The binder covered a run of β-strands on a bacterial plasmid stabilization protein, together with a neighbouring helix and nearby loops, a surface that mixed aliphatic patches with charged side chains. It was an antibody Fv, and residues are numbered sequentially along each chain rather than by an antibody scheme. All structures and binding outcomes here were computed, not measured.

Target sequence: MSCKVRYTLAAKEDLKRLFTFLAEHDIQAAKHARKTIATSIQLLEQFPFTCRKAVSDSACLRELVISFGGAGYVALFEIEDNETVTVLAVRHQREDDYH

Starting design: VH: EVQLVESGGGLVQPGGSLRLSCAASGFDFSYSDMNWVRQAPGKGLEWVGEIQAYYRGGTTHYAESVKGRFTISRDDSKNSLYLQMNSLKTEDTAVYYCARLRHQVVDVGPAKSKPDPWGQGTTVTVSS VL: DIVMTQTPLSLSVTPGQPASISCKSSQSYLDGDGEIYVNWVLQKPGQSPQRLIYETSFRDSGVPDRFSGSGSGTDFTLKISRVEAEDVGVYYCMQGFRGTTFGQGTKLEIK

In silico complex, binder last:
Amino acid sequence: MSCKVRYTLAAKEDLKRLFTFLAEHDIQAAKHARKTIATSIQLLEQFPFTCRKAVSDSACLRELVISFGGAGYVALFEIEDNETVTVLAVRHQREDDYH
Amino acid sequence: EVQLVESGGGLVQPGGSLRLSCAASGFDFSYSDMNWVRQAPGKGLEWVGEIQAYYRGGTTHYAESVKGRFTISRDDSKNSLYLQMNSLKTEDTAVYYCARLRHQVVDVGPAKSKPDPWGQGTTVTVSS
Amino acid sequence: DIVMTQTPLSLSVTPGQPASISCKSSQSYLDGDGEIYVNWVLQKPGQSPQRLIYETSFRDSGVPDRFSGSGSGTDFTLKISRVEAEDVGVYYCMQGFRGTTFGQGTKLEIK
């Protein structure tokens, strides 16, 4: 029933980028956000299929919405098999406005 | 079925330009980082560059040998990858492949792999 | 820039005998969060490259179990326990940890 959650190198780099950005404004908020993201991603160990689909044609490519403050984060992940999910990317909810 | 098809190769003089295309089907192209890899006659594989999927920022990266001369782009509405090659040199003579190469994971594990498809290649010849 | 070095560059094997190909990376890359994992790619004569092994030791679907990959740190190995005629071609190791780089290739031939 429980899945192993693994990360791409790109997803780890996203987590560093997100932490660094927030830490430049508020280090305590950055630490709290990092813990909130980690705790939310742990839920994928039990309930990966309850997350919304990223693409309507793929049952296995999903997004996890993570609330934090007035906004939040989105983690894109892939359900590889019955025992493994892989986090592909993490972004701030409004990040496409800053690209 | 998963498919990548390159086109646009040909003969061009040094200093000239050429644009390659790659048509993709059978996988989530818009969520895939895409790569160009080349192989000079009688030589090994050489990575040319990548373009990230848009959700990752859509940024491009290039091998030093082509930086400043080659530009990778994509059109997700057409499931197409492009390579614009300018200021071509005889050293650029090669078969050019498009490929999806998955990112390395931090922790390996016994998960089933998704394919890394390669196209059949298109030949570019840079000659006087 | 991670350089991948293969040995040997050419290998001539009697059918049914084992073959072994070494791949060494220029770095183990221990900058906090990662190790290098290697894919193995085969290019058969007249064909496009095709992945055989991913994440150092996992076979792709349809790859015979006579192929095995191993290694860690900077040292990686592809083994073929019993070489068959269909195994001829050029074998490349590659890394995708920082950028993408290929080894020089190892040409496998049948005696």

At the start, heavy-chain CDR-H3 lay along the target, with Gln104 and Val106 pairing backbone to backbone with target Leu9 and Tyr7. Heavy-chain Tyr31 and Tyr55 covered a hydrophobic patch around target Leu76.

The first design carried heavy-chain Y54K, replacing a CDR-H2 tyrosine that had no lasting target contact. Against the target, the Y54K form was predicted to perform on a par with the starting design, which remained the current lead. The lysine formed a salt bridge with target Asp97, perhaps too exposed to water to add much.

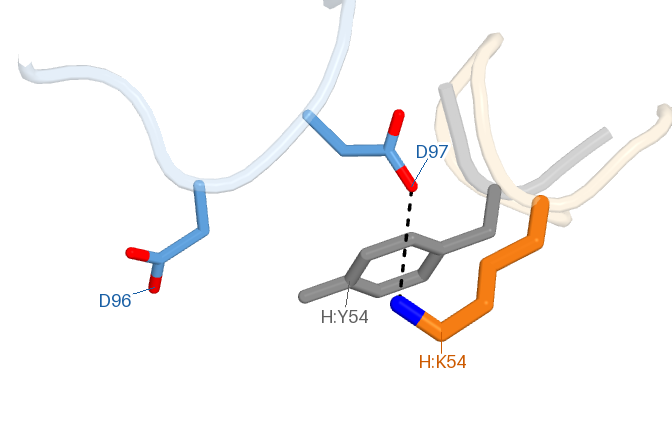
Heavy-chain Y54K near target Asp96 and Asp97, with the old side chain gray, the new one orange and target residues blue. The close-ups each come from a single predicted structure, whose polar contacts are dashed; the description keeps to bonds found in a majority of the models.

Heavy-chain Y55V/G57K/V105I was combined with light-chain D33S. Heavy-chain Tyr55 had rested on target Leu76 and heavy-chain Val105 on target Arg6; the glycine had no steady partner, and the aspartate grazed target Lys16. Following these substitutions, the binder was predicted to bind more weakly. It could not be placed reliably, so the loss of aromatic cover over target Leu76 was only one possible cause.

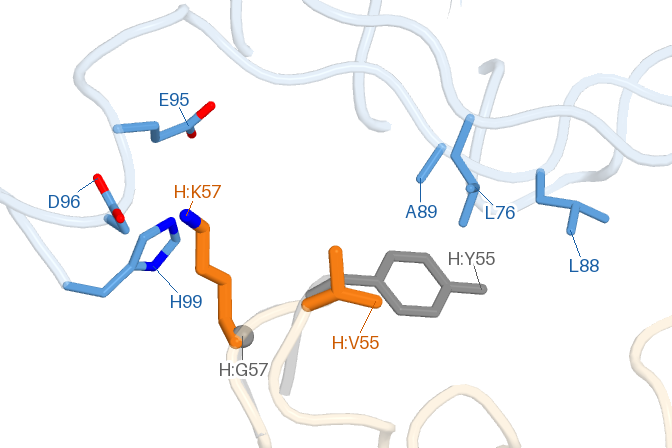
Heavy-chain Y55V/G57K, overlaid on the earlier pose, near target Leu76, Leu88, Ala89 and Asp96.

The next design joined heavy-chain Y55L/V106M/P110K to light-chain E55Q. The tyrosine had touched target Leu76, the valine lay against target Tyr7, Leu9 and Lys12, the proline brushed target Asp81, and the glutamate formed a salt bridge with target Arg6. In terms of predicted binding, the set made the binder inferior to the current lead. No dependable pose emerged, though neutralizing the partner of target Arg6 or crowding the paired backbones could have contributed.

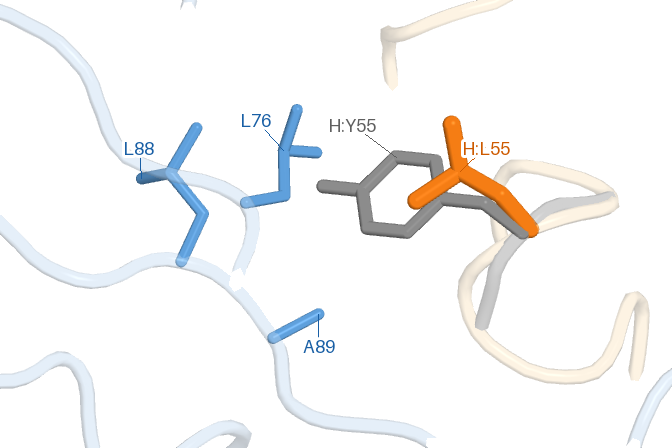
Heavy-chain Y55L, overlaid on the earlier pose, beside target Leu76, Leu88 and Ala89.

Heavy-chain Y31L/R56K/V106A came with light-chain R98K. The tyrosine had covered target Val55, Leu61 and Leu76, and the valine target Tyr7, Leu9 and Lys12. The heavy-chain arginine just reached target Ala10 and Ala89, and the light-chain one target Glu13. Against the target, this form was computed to perform worse than the current lead. Its placement was uncertain, but shrinking two nonpolar contacts at once plausibly cost buried surface.

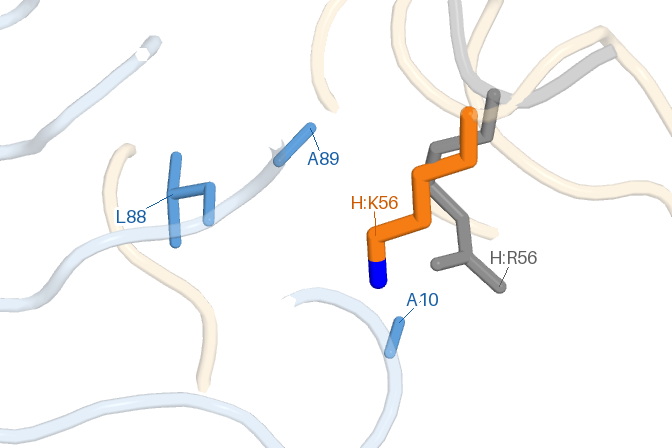
Heavy-chain R56K, overlaid on the earlier pose, near target Ala10, Leu88 and Ala89.

Heavy-chain D28L/D107N/G109W was paired with light-chain F97Y. The old heavy-chain residues had only skimmed the target, respectively at Ser58, at Arg6 and Tyr7, and at Arg6, while the phenylalanine leaned on target Leu9. Following these substitutions, modelled binding was stronger, and the design became the current lead. Heavy-chain Trp109 spread over target Lys4, Val5, Arg6 and Thr84, hydrogen bonding to the threonine, and heavy-chain Leu28 met target Val55 and Leu61. The asparagine still skimmed target Arg6, and the tyrosine stayed on target Leu9. Filling loosely covered surface probably helped, although no single substitution could be credited.

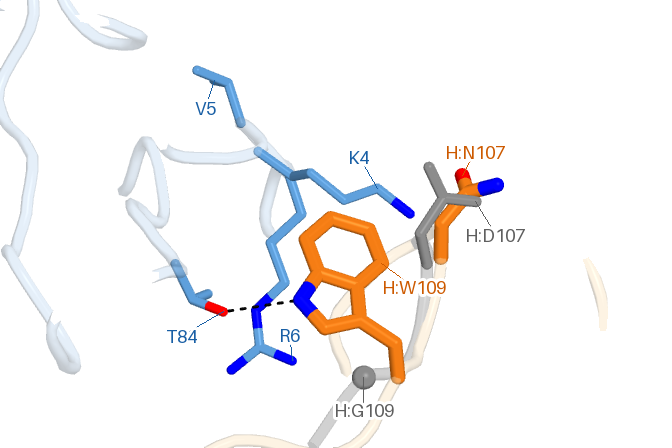
Heavy-chain G109W/D107N with target Lys4, Val5, Arg6 and Thr84.

Heavy-chain G57S changed a CDR-H2 glycine that made no stable target contact. In terms of predicted binding, G57S made the binder superior to the current lead, and it was carried forward. The serine had no steady partner either, but heavy-chain Arg56 settled onto target Ala10, and heavy-chain Tyr31 met target Ala54 and hydrogen bonded to its backbone. Serine is less flexible than glycine and may have acted indirectly by steadying the loop.

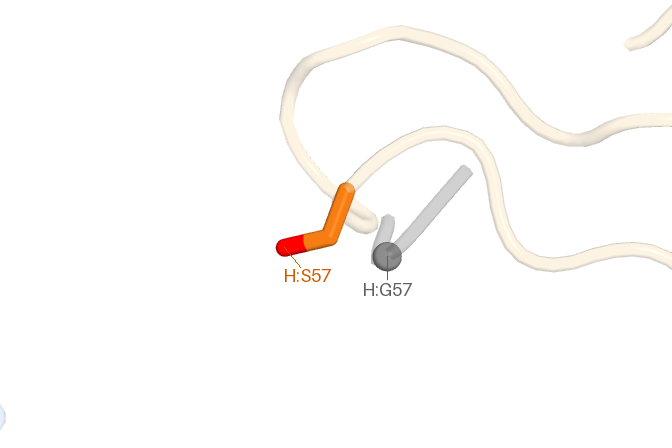
Heavy-chain G57S, with no target residue close enough to be drawn.

Heavy-chain L28V/Y31F/R56K was tried with light-chain Y97Q. Heavy-chain Leu28 and Tyr31 had shared the patch around target Val55, and light-chain Tyr97 touched target Leu9. Heavy-chain Arg56 by now formed a salt bridge with target Asp14 and a hydrogen bond to the backbone of target Leu88. Against the target, this form was predicted to perform far worse than the current lead. No trustworthy pose was obtained. Even the conservative changes may have mattered, since lysine cannot reproduce arginine's spread of hydrogen bonds and phenylalanine lacks a hydroxyl.

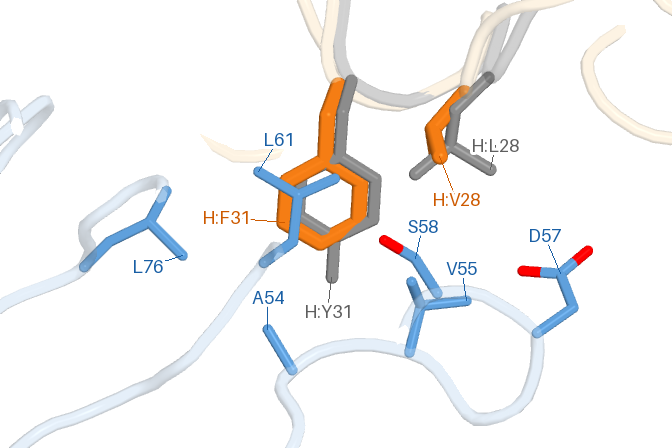
Heavy-chain Y31F/L28V near target Ala54, Val55, Leu61 and Leu76.

In heavy-chain Y31V/R56M/Q104H/V105W, the same Tyr31 and Arg56 were replaced, along with the glutamine paired with target Leu9 and the valine resting on target Arg6. Following these substitutions, the binder was expected to bind far more weakly. Its contacts could not be assigned. Losing an aromatic ring, removing the charge facing target Asp14 and adding bulk to the paired stretch of CDR-H3 were all candidate causes.

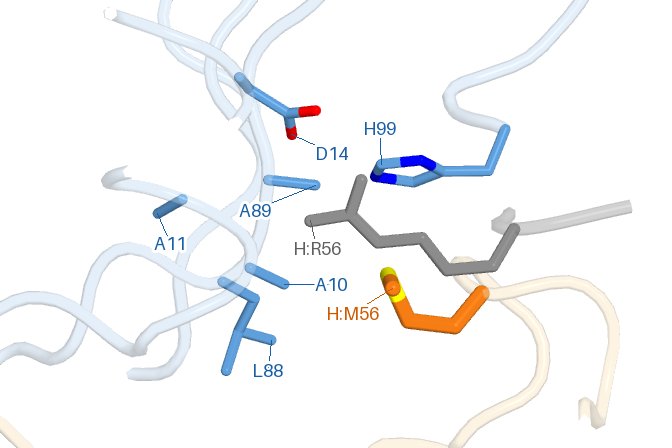
Heavy-chain R56M near target Ala10, Asp14, Leu88 and His99.

Heavy-chain Y55L/R102L/H103E was combined with light-chain D31N. The tyrosine had lain on target Leu76 and Ala89, and the histidine had no persistent contact in this lead. The arginine, though near target Arg6, formed a salt bridge with target Glu80, as the aspartate did with target Lys16. In terms of computed binding, the set made the binder far inferior to the current lead. The pose was unresolved, but removing two charge pairs and adding an acid near the target's glutamates may have been costly.

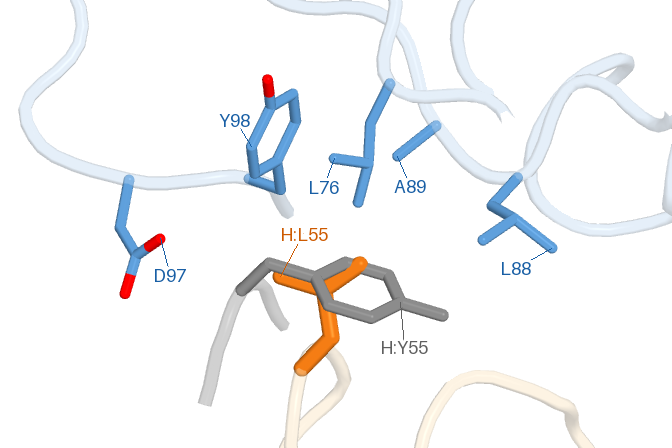
Heavy-chain Y55L near target Leu76, Ala89 and Tyr98.

Heavy-chain V108A and light-chain G96K replaced a valine that grazed target Arg6 and a glycine with no regular target contact. Against the target, this form was predicted to perform better than the current lead, and it took over that role. Neither new residue held a steady contact. Elsewhere, heavy-chain Gln104 closed onto target Leu9, heavy-chain Lys112 reached target Asp81, and heavy-chain Trp109 traded its packing against target Arg6 for a backbone hydrogen bond. CDR-H3 had apparently resettled, through either substitution or both.

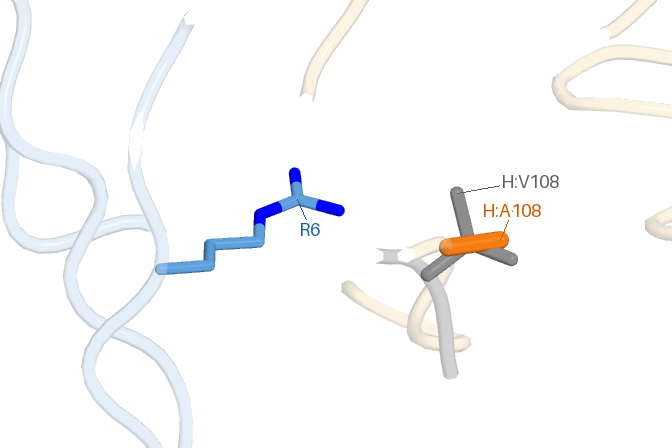
Heavy-chain V108A beside target Arg6.

Heavy-chain Q104Y/P110S altered the glutamine that both paired with and leaned on target Leu9, and a proline without a lasting contact. Following Q104Y/P110S, predicted binding was far weaker. The complex could not be modelled with confidence. A bulky ring at the pairing site, or the loss of proline's rigidity, might have disturbed the shape of CDR-H3.

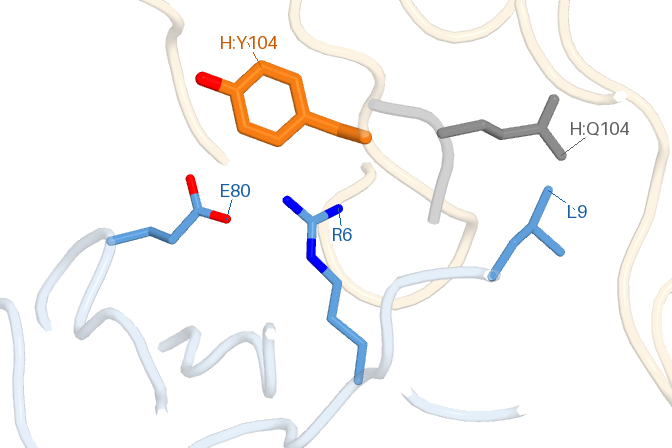
Heavy-chain Q104Y, overlaid on the earlier pose, near target Arg6, Leu9 and Glu80.

Heavy-chain H103F replaced a histidine that sat against target Thr8. In terms of modelled binding, H103F made the binder inferior to the current lead. The phenylalanine kept that contact and also reached target Thr86 and Leu88, so the contacts did not explain the result. A site bordered by target threonines and Glu78 may prefer a polar ring.

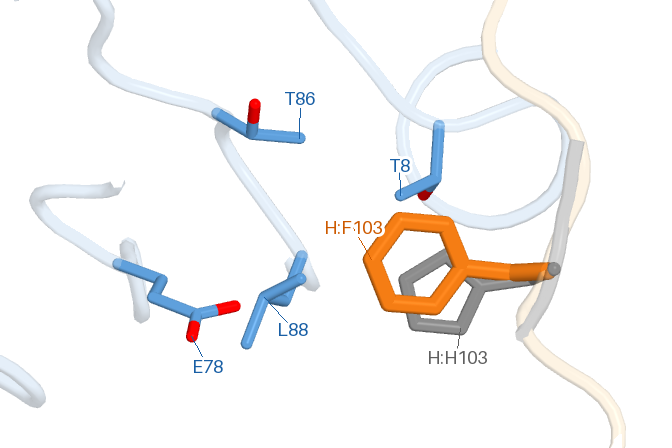
Heavy-chain H103F among target Thr8, Glu78, Thr86 and Leu88.

Heavy-chain Q52L/S113V changed two polar residues, in CDR-H2 and CDR-H3, neither steadily touching the target. Against the target, the Q52L/S113V form was computed to perform better, and it became the current lead. The leucine still had no steady partner, and the valine only brushed target Arg6 and Glu80. However, heavy-chain Tyr55 gained a backbone-to-backbone hydrogen bond with target Tyr98, and heavy-chain Trp109 again lay against target Arg6. The benefit probably came through loop conformation, with each substitution's share unknown.

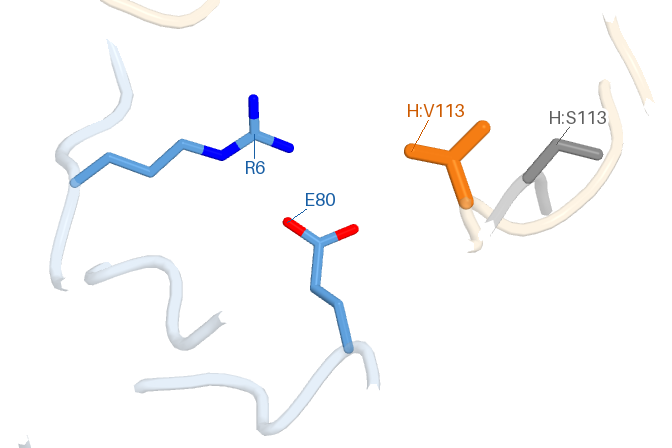
Heavy-chain S113V near target Arg6 and Glu80.

Heavy-chain Y31F/N107Y replaced the tyrosine on target Val55, Leu61 and Leu76 and an asparagine at the fringe of target Arg6. Following Y31F/N107Y, the binder was predicted to bind far more weakly. Both new residues kept the old contacts, but heavy-chain Tyr55 lost its backbone bond to target Tyr98, and heavy-chain His103 left target Thr8. Either the missing hydroxyl or the added ring may have shifted how the loops sat.

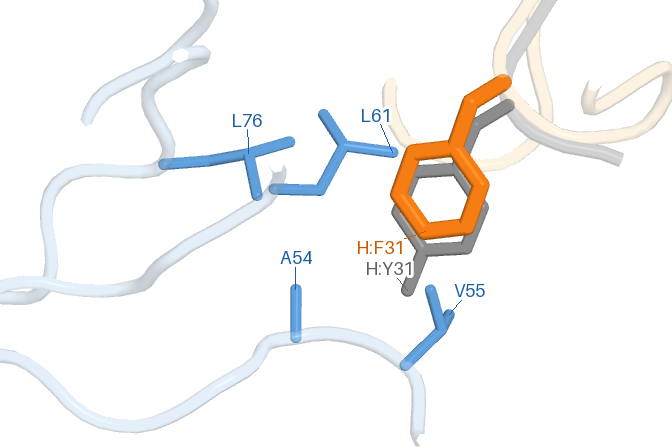
Heavy-chain Y31F with target Ala54, Val55, Leu61 and Leu76.

Heavy-chain R56F/K114L exchanged two basic residues for nonpolar ones. The arginine had formed a salt bridge with target Asp14 and hydrogen bonds to the target backbone at Ala10, Leu88 and His99, while the lysine paired with target Glu78. In terms of predicted binding, the pair made the binder far inferior to the current lead. The phenylalanine lay against target Ala10, Ala89, Tyr98 and His99, and the leucine hardly reached target Glu78. Nonpolar contact apparently could not replace the lost polar bonds, even with heavy-chain Leu28 back on target Val55 and heavy-chain Trp109 again bonded to target Thr84.

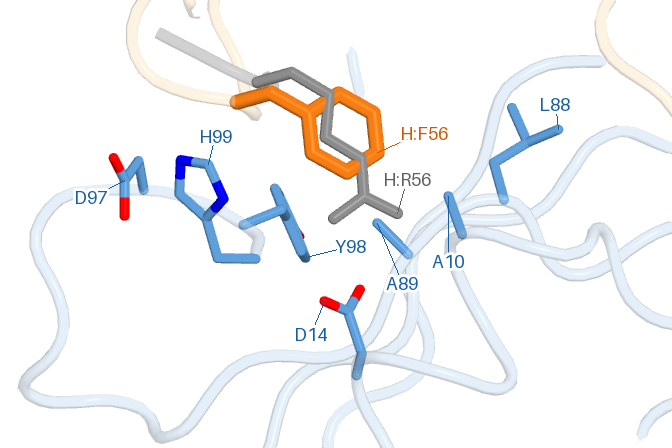
Heavy-chain R56F among target Ala10, Asp14, Ala89, Tyr98 and His99.

Heavy-chain Y55R changed only the tyrosine that contacted target Leu76, Ala89 and Tyr98 and paired with the backbone of that last residue. Against the target, the Y55R form was predicted to perform far worse than the current lead. No reliable placement was found. A flexible, charged side chain probably suited this largely nonpolar site poorly, and a preference for an aromatic ring would also fit the earlier designs with valine or leucine here.

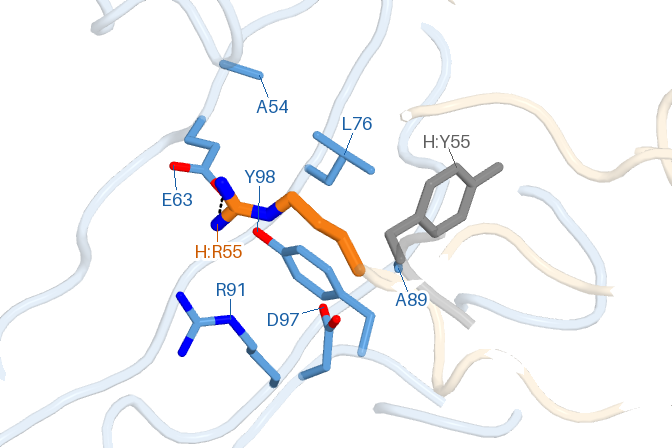
Heavy-chain Y55R near target Leu76, Ala89, Arg91 and Tyr98.

Heavy-chain R56V/V113K was joined to light-chain D33S/K96M. The arginine had held target Asp14 and the nearby backbone, and the aspartate now formed a salt bridge with target Lys16. The valine had grazed target Arg6 and Glu80, and the lysine target Leu9. Following these substitutions, computed binding was far weaker. Heavy-chain Val56 touched only target His99, light-chain Ser33 skimmed target Leu9, and the other two had no steady contact. Backbone pairing with target Tyr98 and Leu9 disappeared, as did contact with target Thr8. These losses and the missing salt bridges presumably outweighed new contacts from heavy-chain Tyr54 to target Asp97 and heavy-chain Arg102 to target Glu78.

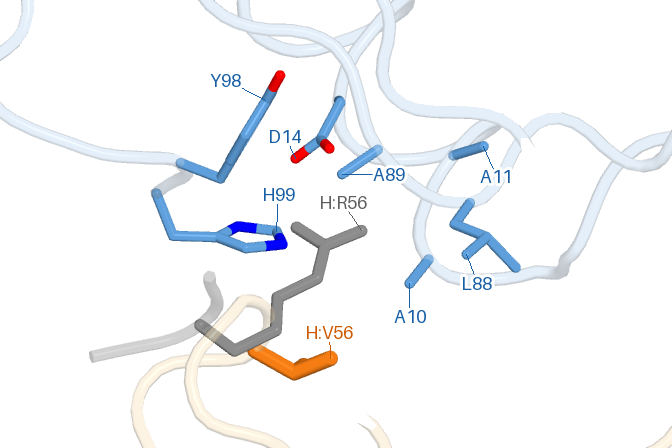
Heavy-chain R56V near target Ala10, Asp14, Leu88 and His99.

The best design overall carried heavy-chain D28L/Q52L/G57S/D107N/V108A/G109W/S113V and light-chain G96K/F97Y. It was predicted to bind far better than the starting design, with a confidently modelled interface.

Final design: VH: EVQLVESGGGLVQPGGSLRLSCAASGFLFSYSDMNWVRQAPGKGLEWVGEILAYYRSGTTHYAESVKGRFTISRDDSKNSLYLQMNSLKTEDTAVYYCARLRHQVVNAWPAKVKPDPWGQGTTVTVSS VL: DIVMTQTPLSLSVTPGQPASISCKSSQSYLDGDGEIYVNWVLQKPGQSPQRLIYETSFRDSGVPDRFSGSGSGTDFTLKISRVEAEDVGVYYCMQKYRGTTFGQGTKLEIK

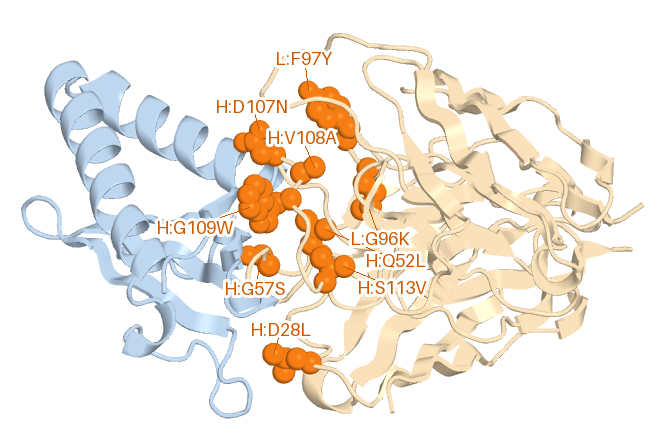
The final complex, with the target pale blue, the binder pale orange and side chains that differ from the start as orange spheres.

The predictions favored a CDR-H3 that paired with the target backbone at Tyr7 and Leu9 through heavy-chain Val106 and Gln104, with a polar ring at heavy-chain His103 and, as part of a combined change, a broad aromatic at heavy-chain Trp109. They favored tyrosines at heavy-chain positions 31 and 55 over the patch around target Leu76, and arginine at heavy-chain position 56 to engage both target Asp14 and the surrounding backbone. Complementary charges completed the interface: heavy-chain Arg102 and Lys114 faced target Glu80 and Glu78, and light-chain Asp33 and Glu55 faced target Lys16 and Arg6.

Predicted gains came mostly from positions with little or no target contact, such as heavy-chain position 57. The predictions disfavored designs that replaced either heavy-chain tyrosine or heavy-chain Arg56, removed salt bridges, or resized side chains in the paired stretch of CDR-H3, although most of that evidence came from substitutions made together.